The starting design is an 85-residue minibinder that lays three strands and a helix against its target, the putative sporulation initiation phosphotransferase F from Nitrospiraceae.

Target sequence: MKILVVDDEHLVRWFLERSLRKNGHEVITAHNVEDAAAKLNSENIDILFIDLRMPGKNGNDLIGKVDVRGKKPKVIVCSAFVTADREEELRQQGVCIIKKPFMLDEVNDAVEICKQKNDPFSTANSK

Starting design: GDEREEIFERLYELLEERFAELLSGYSFKLELEDDTFFLAILDEDGDPEFMYEFDADVSDEEELEKLAESFINTFFSYREARANQ

Predicted structure:
Amino acid sequence: MKILVVDDEHLVRWFLERSLRKNGHEVITAHNVEDAAAKLNSENIDILFIDLRMPGKNGNDLIGKVDVRGKKPKVIVCSAFVTADREEELRQQGVCIIKKPFMLDEVNDAVEICKQKNDPFSTANSK
Amino acid sequence: GDEREEIFERLYELLEERFAELLSGYSFKLELEDDTFFLAILDEDGDPEFMYEFDADVSDEEELEKLAESFINTFFSYREARANQ
Repeated sequence: MKILVVDDEHLVRWFLERSLRKNGHEVITAHNVEDAAAKLNSENIDILFIDLRMPGKNGNDLIGKVDVRGKKPKVIVCSAFVTADREEELRQQGVCIIKKPFMLDEVNDAVEICKQKNDPFSTANSK
Repeated sequence: GDEREEIFERLYELLEERFAELLSGYSFKLELEDDTFFLAILDEDGDPEFMYEFDADVSDEEELEKLAESFINTFFSYREARANQ
């Protein structure tokens, strides 16, 4: 699959890029929301990994607007800080969540689980 | 300035001691960005296994020792949890 990883910290981007590539995925990285939006417009992205805690533009805005060229990537949020209310909101949108700290296995599991989720605009059986 | 660099260097030394003592064969990468530390644990092949992020408002040696210890304990806890799946 083609995966876009969005995080402003290069060690996190490196960790995810190396892990996902070792598992056979094509990985593209972005440092911020604006860069990520540009890549979503120019690439066919299957999965979006995004950290909600980024300086500047809010990652939540990107999650709500990922429908590009009639295709929506599956979304995985990877964040150190997610309130219980925000976590529930994301799950109702069909967004998968990994909390930091995390093991490599959690990344691989999230990709497999998230691949099988319905379109975020579909309300049927989203978790 | 130099205070954050000294904190980084001291934490790095503490982690080296803990890895030599408790996680022989593993290595780590530590980075500091905007008062947040990022720590990746690597297996003996250099492949990433665990990713940790924490805010670094601490400057006290005792707090740094506690952080280094808590990180190692957190890794052991996560590793044990994954092994029991």

All structures and binding outcomes here are computed, and none is measured.

The binder's sheet and the loop residue P48 cover a hydrophobic patch formed by target L11, V12, W14 and F15. In the third strand, binder E49 and M51 make backbone hydrogen bonds with target L104 and F102, while the second helix rests on target P101 and M103. Salt bridges line the edges. Each step makes replacements in the template, meaning the best design so far.

## Step 1: positions 33 and 38

E to T at position 33 with F to K at position 38 ranks worse than the starting design, which remains the template. Binder T33 turns a like-charge pairing with target E9 into a hydrogen bond, and K38 adds a salt bridge to the same residue. However, position 38, in the second strand, loses contact with target V12. The new polar contacts may not make up for removing an aromatic ring beside the hydrophobic patch.

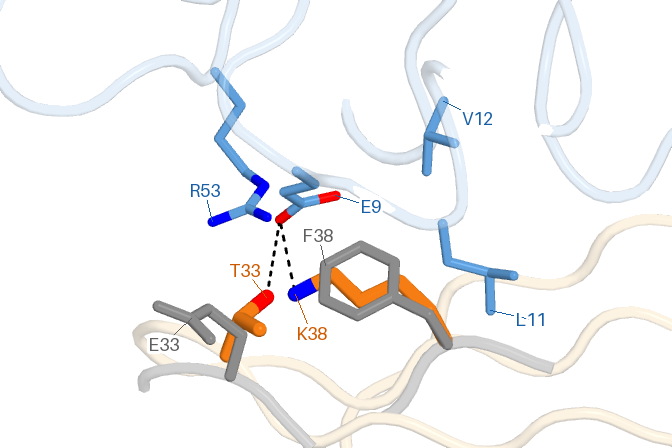
F to K at position 38 and E to T at position 33, with old side chains gray, new ones orange, and target E9, L11, V12 and R53 blue. Only one of the repeated predictions is pictured each time, with dashes for its possible hydrogen bonds; the description keeps to bonds found in a majority of the models.

## Step 2: positions 49, 55 and 57

Together, E to I at position 49, D to T at position 55 and D to E at position 57 are predicted to be helpful, and all enter the template. Binder I49 keeps the backbone bond to target L104, and binder R82 gains a salt bridge to target D105. Positions 55 and 57 make no lasting contact before or after. Isoleucine may suit the nonpolar surroundings better than glutamate, but its contribution is not isolated.

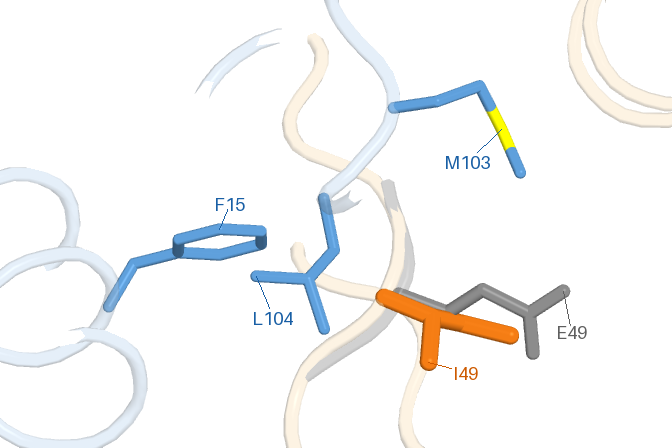
E to I at position 49, with target F15, M103 and L104.

## Step 3: positions 35 and 52

D to N at position 35 with Y to A at position 52 ranks better and becomes the template. Loop position 35 stays clear of the target, while the small A52 only grazes target P101, where tyrosine packed. The contacts do not explain the gain, though they suggest that this ring is dispensable.

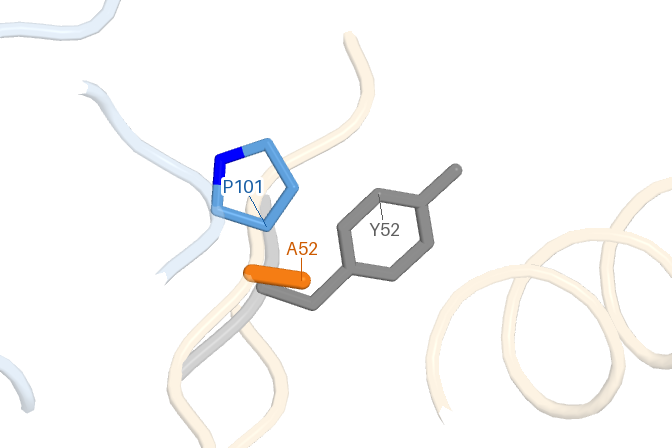
Y to A at position 52, beside target P101.

## Step 4: positions 38, 48 and 50

Combining F to Y at position 38, P to L at position 48 and F to H at position 50 is predicted to be very harmful, so the template stays. The variant cannot be placed reliably on the target. In the template, F38 touches target E9, P48 sits against target W14, F15 and R18, and F50 covers target P101 through M103. Losing proline's rigidity or making either ring more polar could disturb this fit.

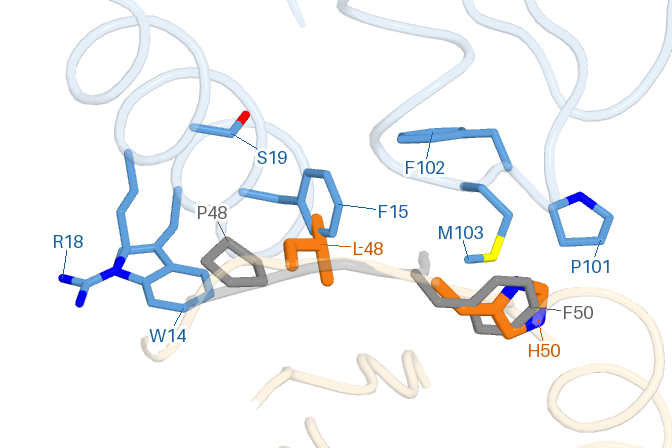
P to L at position 48 and F to H at position 50, laid onto the template's pose near target W14, F15, R18 and P101 through M103.

## Step 5: positions 31 and 47

With E to Y at position 31 and D to E at position 47, the design ranks far worse and is dropped. Binder E47 preserves the salt bridges to target R18 and K22, although neighbouring G46 loses its backbone hydrogen bond to that arginine. In the first strand, Y31 gives up a hydrogen bond to target H10 and packing on L11, leaning on E9 instead. Either disturbance could account for the result.

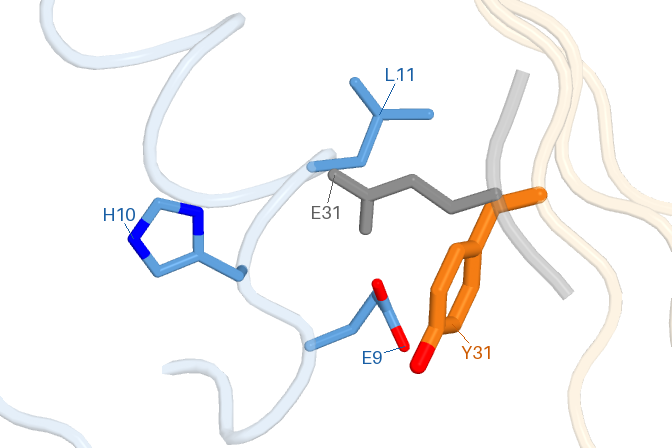
E to Y at position 31, with target E9, H10 and L11.

## Step 6: positions 42 and 74

L to K at position 42 and T to R at position 74 are predicted to be strongly harmful as a pair, and neither is kept. Binder K42 still touches target W14, and R74 packs more fully on target P101 than threonine did. Both put charge against nonpolar surfaces, where shedding water is probably costly. Binder G46 and R82 also lose contacts.

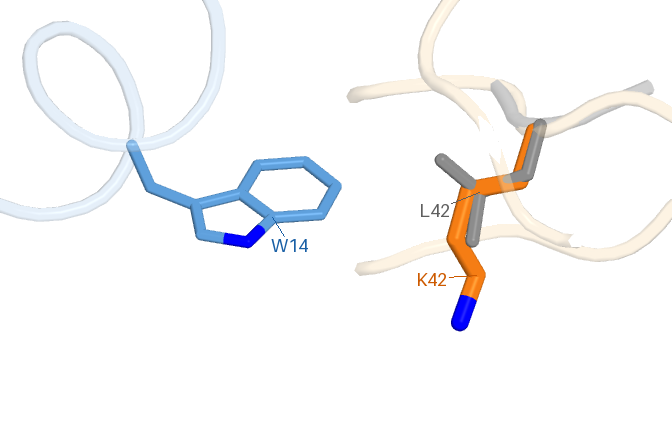
L to K at position 42, beside target W14.

## Step 7: positions 39 and 48

L to P at position 39 with P to D at position 48 ranks far worse, leaving the template as it is. No dependable binding arrangement emerges. Binder L39 only brushes target L11, but proline there removes a backbone hydrogen-bond donor and may distort the second strand. Aspartate at 48 would bring charge to where proline meets target W14 and F15.

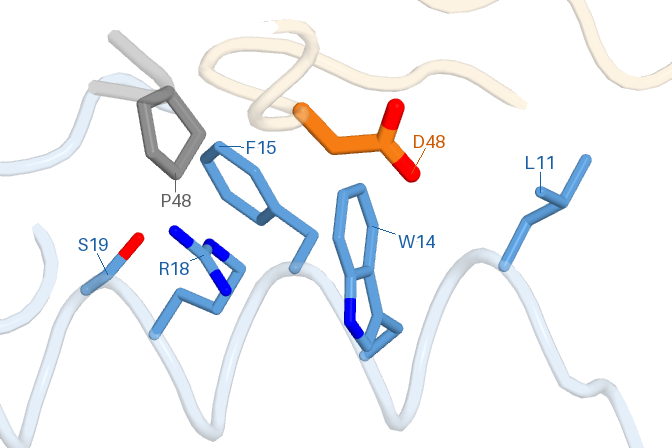
P to D at position 48, with target L11, W14, F15, R18 and S19.

## Step 8: positions 31 and 51

The pairing of E to Q at position 31 with M to W at position 51 also ranks far worse and is discarded. Binder Q31 still touches target L11 but loses the hydrogen bond to H10. Binder W51 retains methionine's contacts with target L11, V12, F15 and F102 and reaches K100 too, while binder A40 shifts from target L11 to F15. The bulky ring may be displacing the sheet, though the lost charge at 31 could also matter.

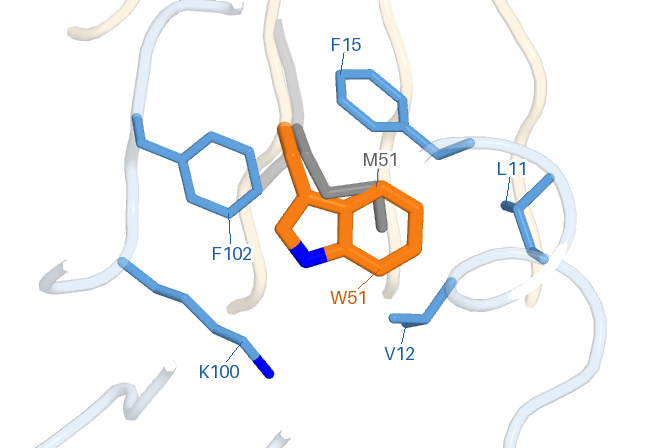
M to W at position 51, among target L11, V12, F15, K100 and F102.

## Step 9: positions 33 and 52

E to D at position 33 plus A to P at position 52 is predicted to be very harmful, and the template holds. Binder D33 remains near the like charge of target E9, and P52 skims target P101 as alanine did. The losses lie elsewhere, including the packing of binder M51 on target F102 and binder F75 on target M103. Proline plausibly bends the third strand and unsettles its neighbours.

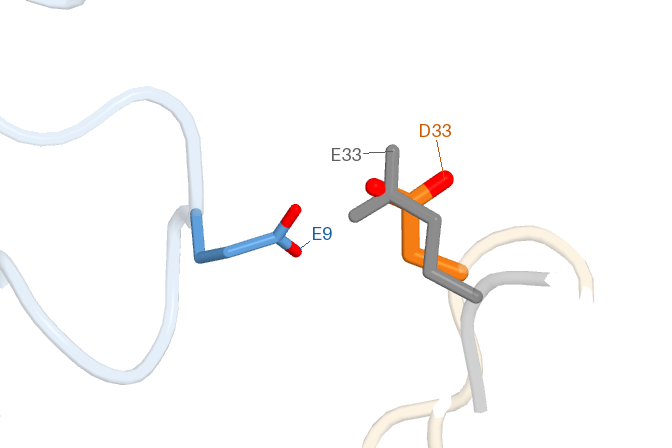
E to D at position 33, beside target E9.

## Step 10: positions 53 and 75

The design ranks far worse with E to D at position 53 and F to D at position 75, so both are left behind. Binder D53 keeps the salt bridge to target K100 but no longer reaches A80. Binder D75 loses target M103, and along the same helix Y78 loses target P101 and R82 its salt bridge to target D109. Replacing a hydrophobic ring with an acid seems to loosen this helix from the target.

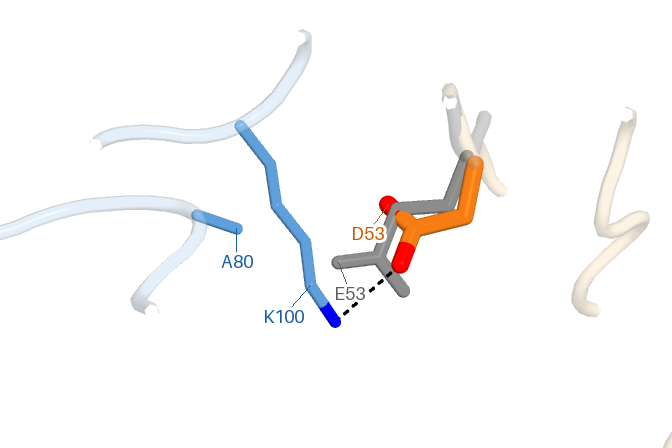
E to D at position 53, with target A80 and K100.

## Step 11: positions 31 and 52

E to D at position 31 with A to I at position 52 is predicted to be harmless, ranking about level with the template without displacing it. Binder D31 loses the hydrogen bond to target H10 but keeps its charge and its contact with L11. Binder I52 restores packing on target P101. Either that hydrogen bond is not essential, or the two replacements offset each other.

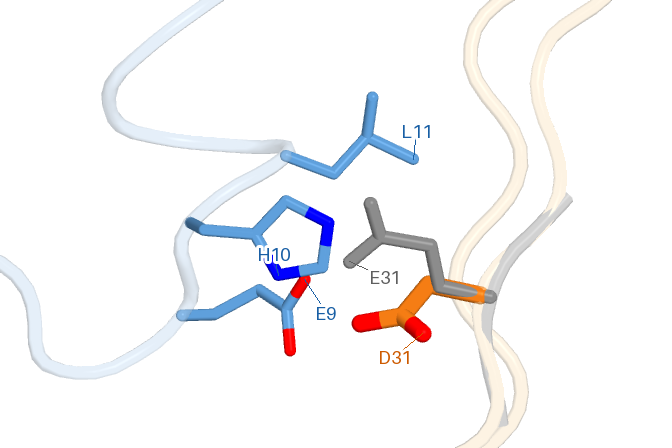
E to D at position 31, with target E9, H10 and L11.

## Step 12: positions 33 and 49

E to Y at position 33 and I to L at position 49 leave the ranking essentially unchanged and are not adopted. Binder Y33 removes the like charge near target E9, packs on it and D8, and hydrogen-bonds to D8. Binder L49 keeps the backbone bond to target L104 and adds contact with M103. These extra contacts bring no evident net benefit.

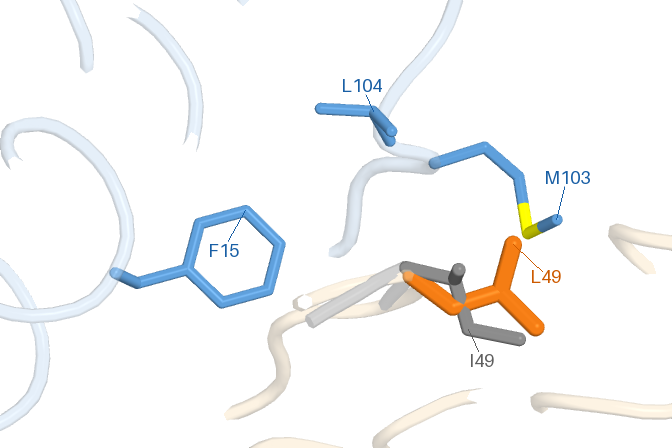
I to L at position 49, with target F15, M103 and L104.

## Step 13: positions 38 and 39

F to R at position 38 with L to V at position 39 is predicted to be harmful and is set aside. Binder V39, like leucine, scarcely reaches target L11. Binder R38 forms a salt bridge with target E9 but also approaches the positive K100. As in step 1, trading the ring for a positive charge appears unprofitable, although valine may contribute.

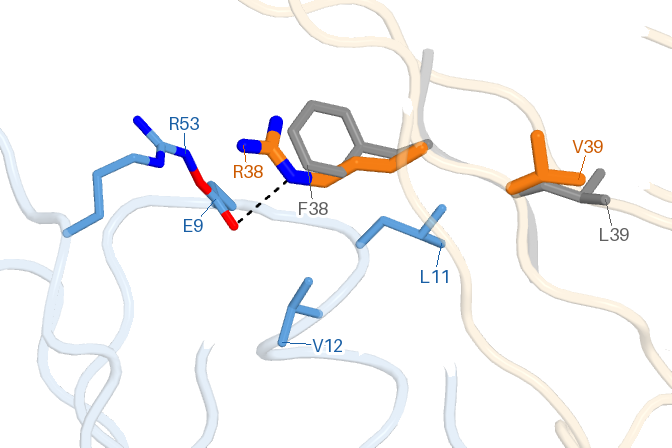
F to R at position 38 and L to V at position 39, with target E9, L11, V12 and R53.

## Step 14: positions 2 and 78

With D to P at position 2 and Y to M at position 78, the design ranks better and becomes the template. Position 2, in the first helix, stays off the interface. Binder M78 keeps tyrosine's contacts with target P101 and M103 and picks up F102, which binder F50 releases. Flexible methionine may follow this loop more closely, but an effect of proline on the binder's fold cannot be excluded.

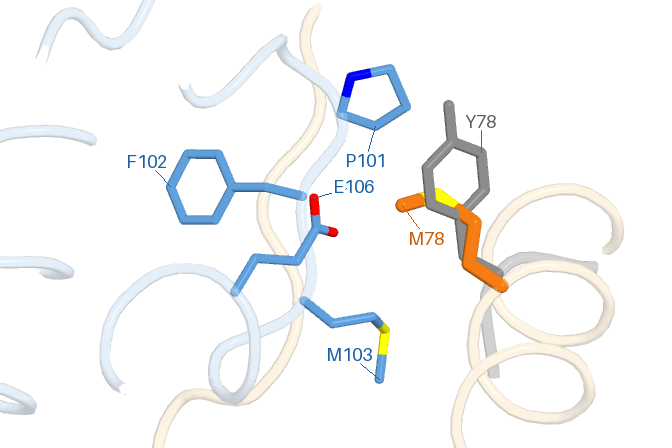
Y to M at position 78, with target P101, F102, M103 and E106.

## Step 15: positions 29, 33 and 50

K to R at position 29, E to K at position 33 and F to Y at position 50 are together predicted to be harmless but no better, so the template stays. Binder R29 still lies on target L11 and W14, and binder Y50 on target P101 and M103, as one might expect of conservative replacements. Binder K33 exchanges the like-charge pairing with target E9 for a salt bridge and a hydrogen bond to D8, with no apparent reward.

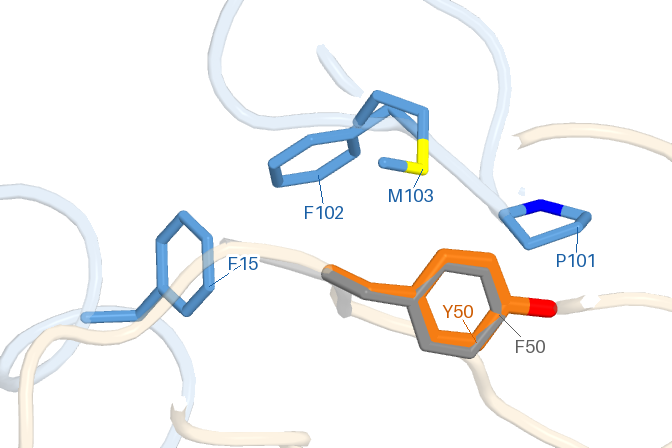
F to Y at position 50, with target F15, P101, F102 and M103.

## Step 16: positions 31, 38 and 75

A variant carrying E to M at position 31, F to W at position 38 and F to M at position 75 ranks far worse and is not kept. Binder M31 cannot make glutamate's hydrogen bonds to target H10 and the L11 backbone. Binder W38 trades target L11 for V12, while binder M75 still touches target M103. The disruption around target L11 is a likely cause, though no replacement can be singled out.

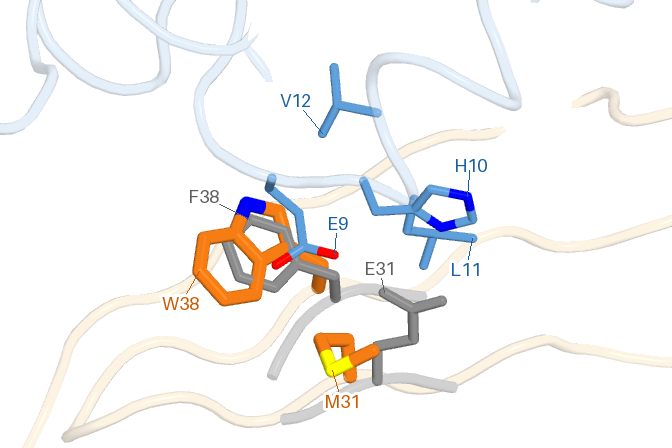
F to W at position 38 and E to M at position 31, with target E9, H10, L11 and V12.

## What the target asks of a binder

The best design is the template from step 14. It ranks far better than the start, has a confidently predicted interface, and carries the new residues P2, N35, I49, A52, T55, E57 and M78.

Final design: GPEREEIFERLYELLEERFAELLSGYSFKLELEDNTFFLAILDEDGDPIFMAEFTAEVSDEEELEKLAESFINTFFSMREARANQ

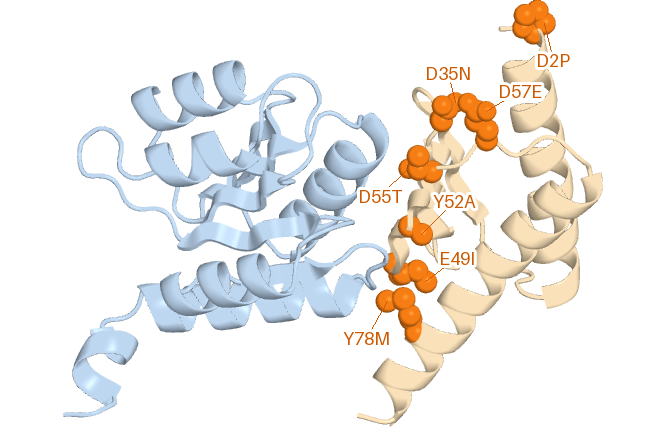
The final complex, with the target pale blue, the binder pale orange and side chains that differ from the start as orange spheres.

Because every step combines replacements, preferences at single positions are inferences. The predictions favor nonpolar cover for target L11, V12, W14 and F15, supplied by binder F38, A40, L42, P48 and M51, with backbone bonds from positions 49 and 51 to target L104 and F102. Against target P101 through M103, they favor an aromatic residue at 50 and hydrophobic helix residues such as F75 and M78. Isoleucine or leucine serves at 49, and alanine or isoleucine at 52.

Around this core, the favored designs keep an acid at 31 near target H10, and salt bridges from binder D47, E53 and R82 to target K22, K100 and D109, respectively. Position 33 appears tolerant. The predictions argue against proline within the strands, charge at 38, 42, 48 or 75, loss of proline at 48, and bulkier side chains at 38 or 51.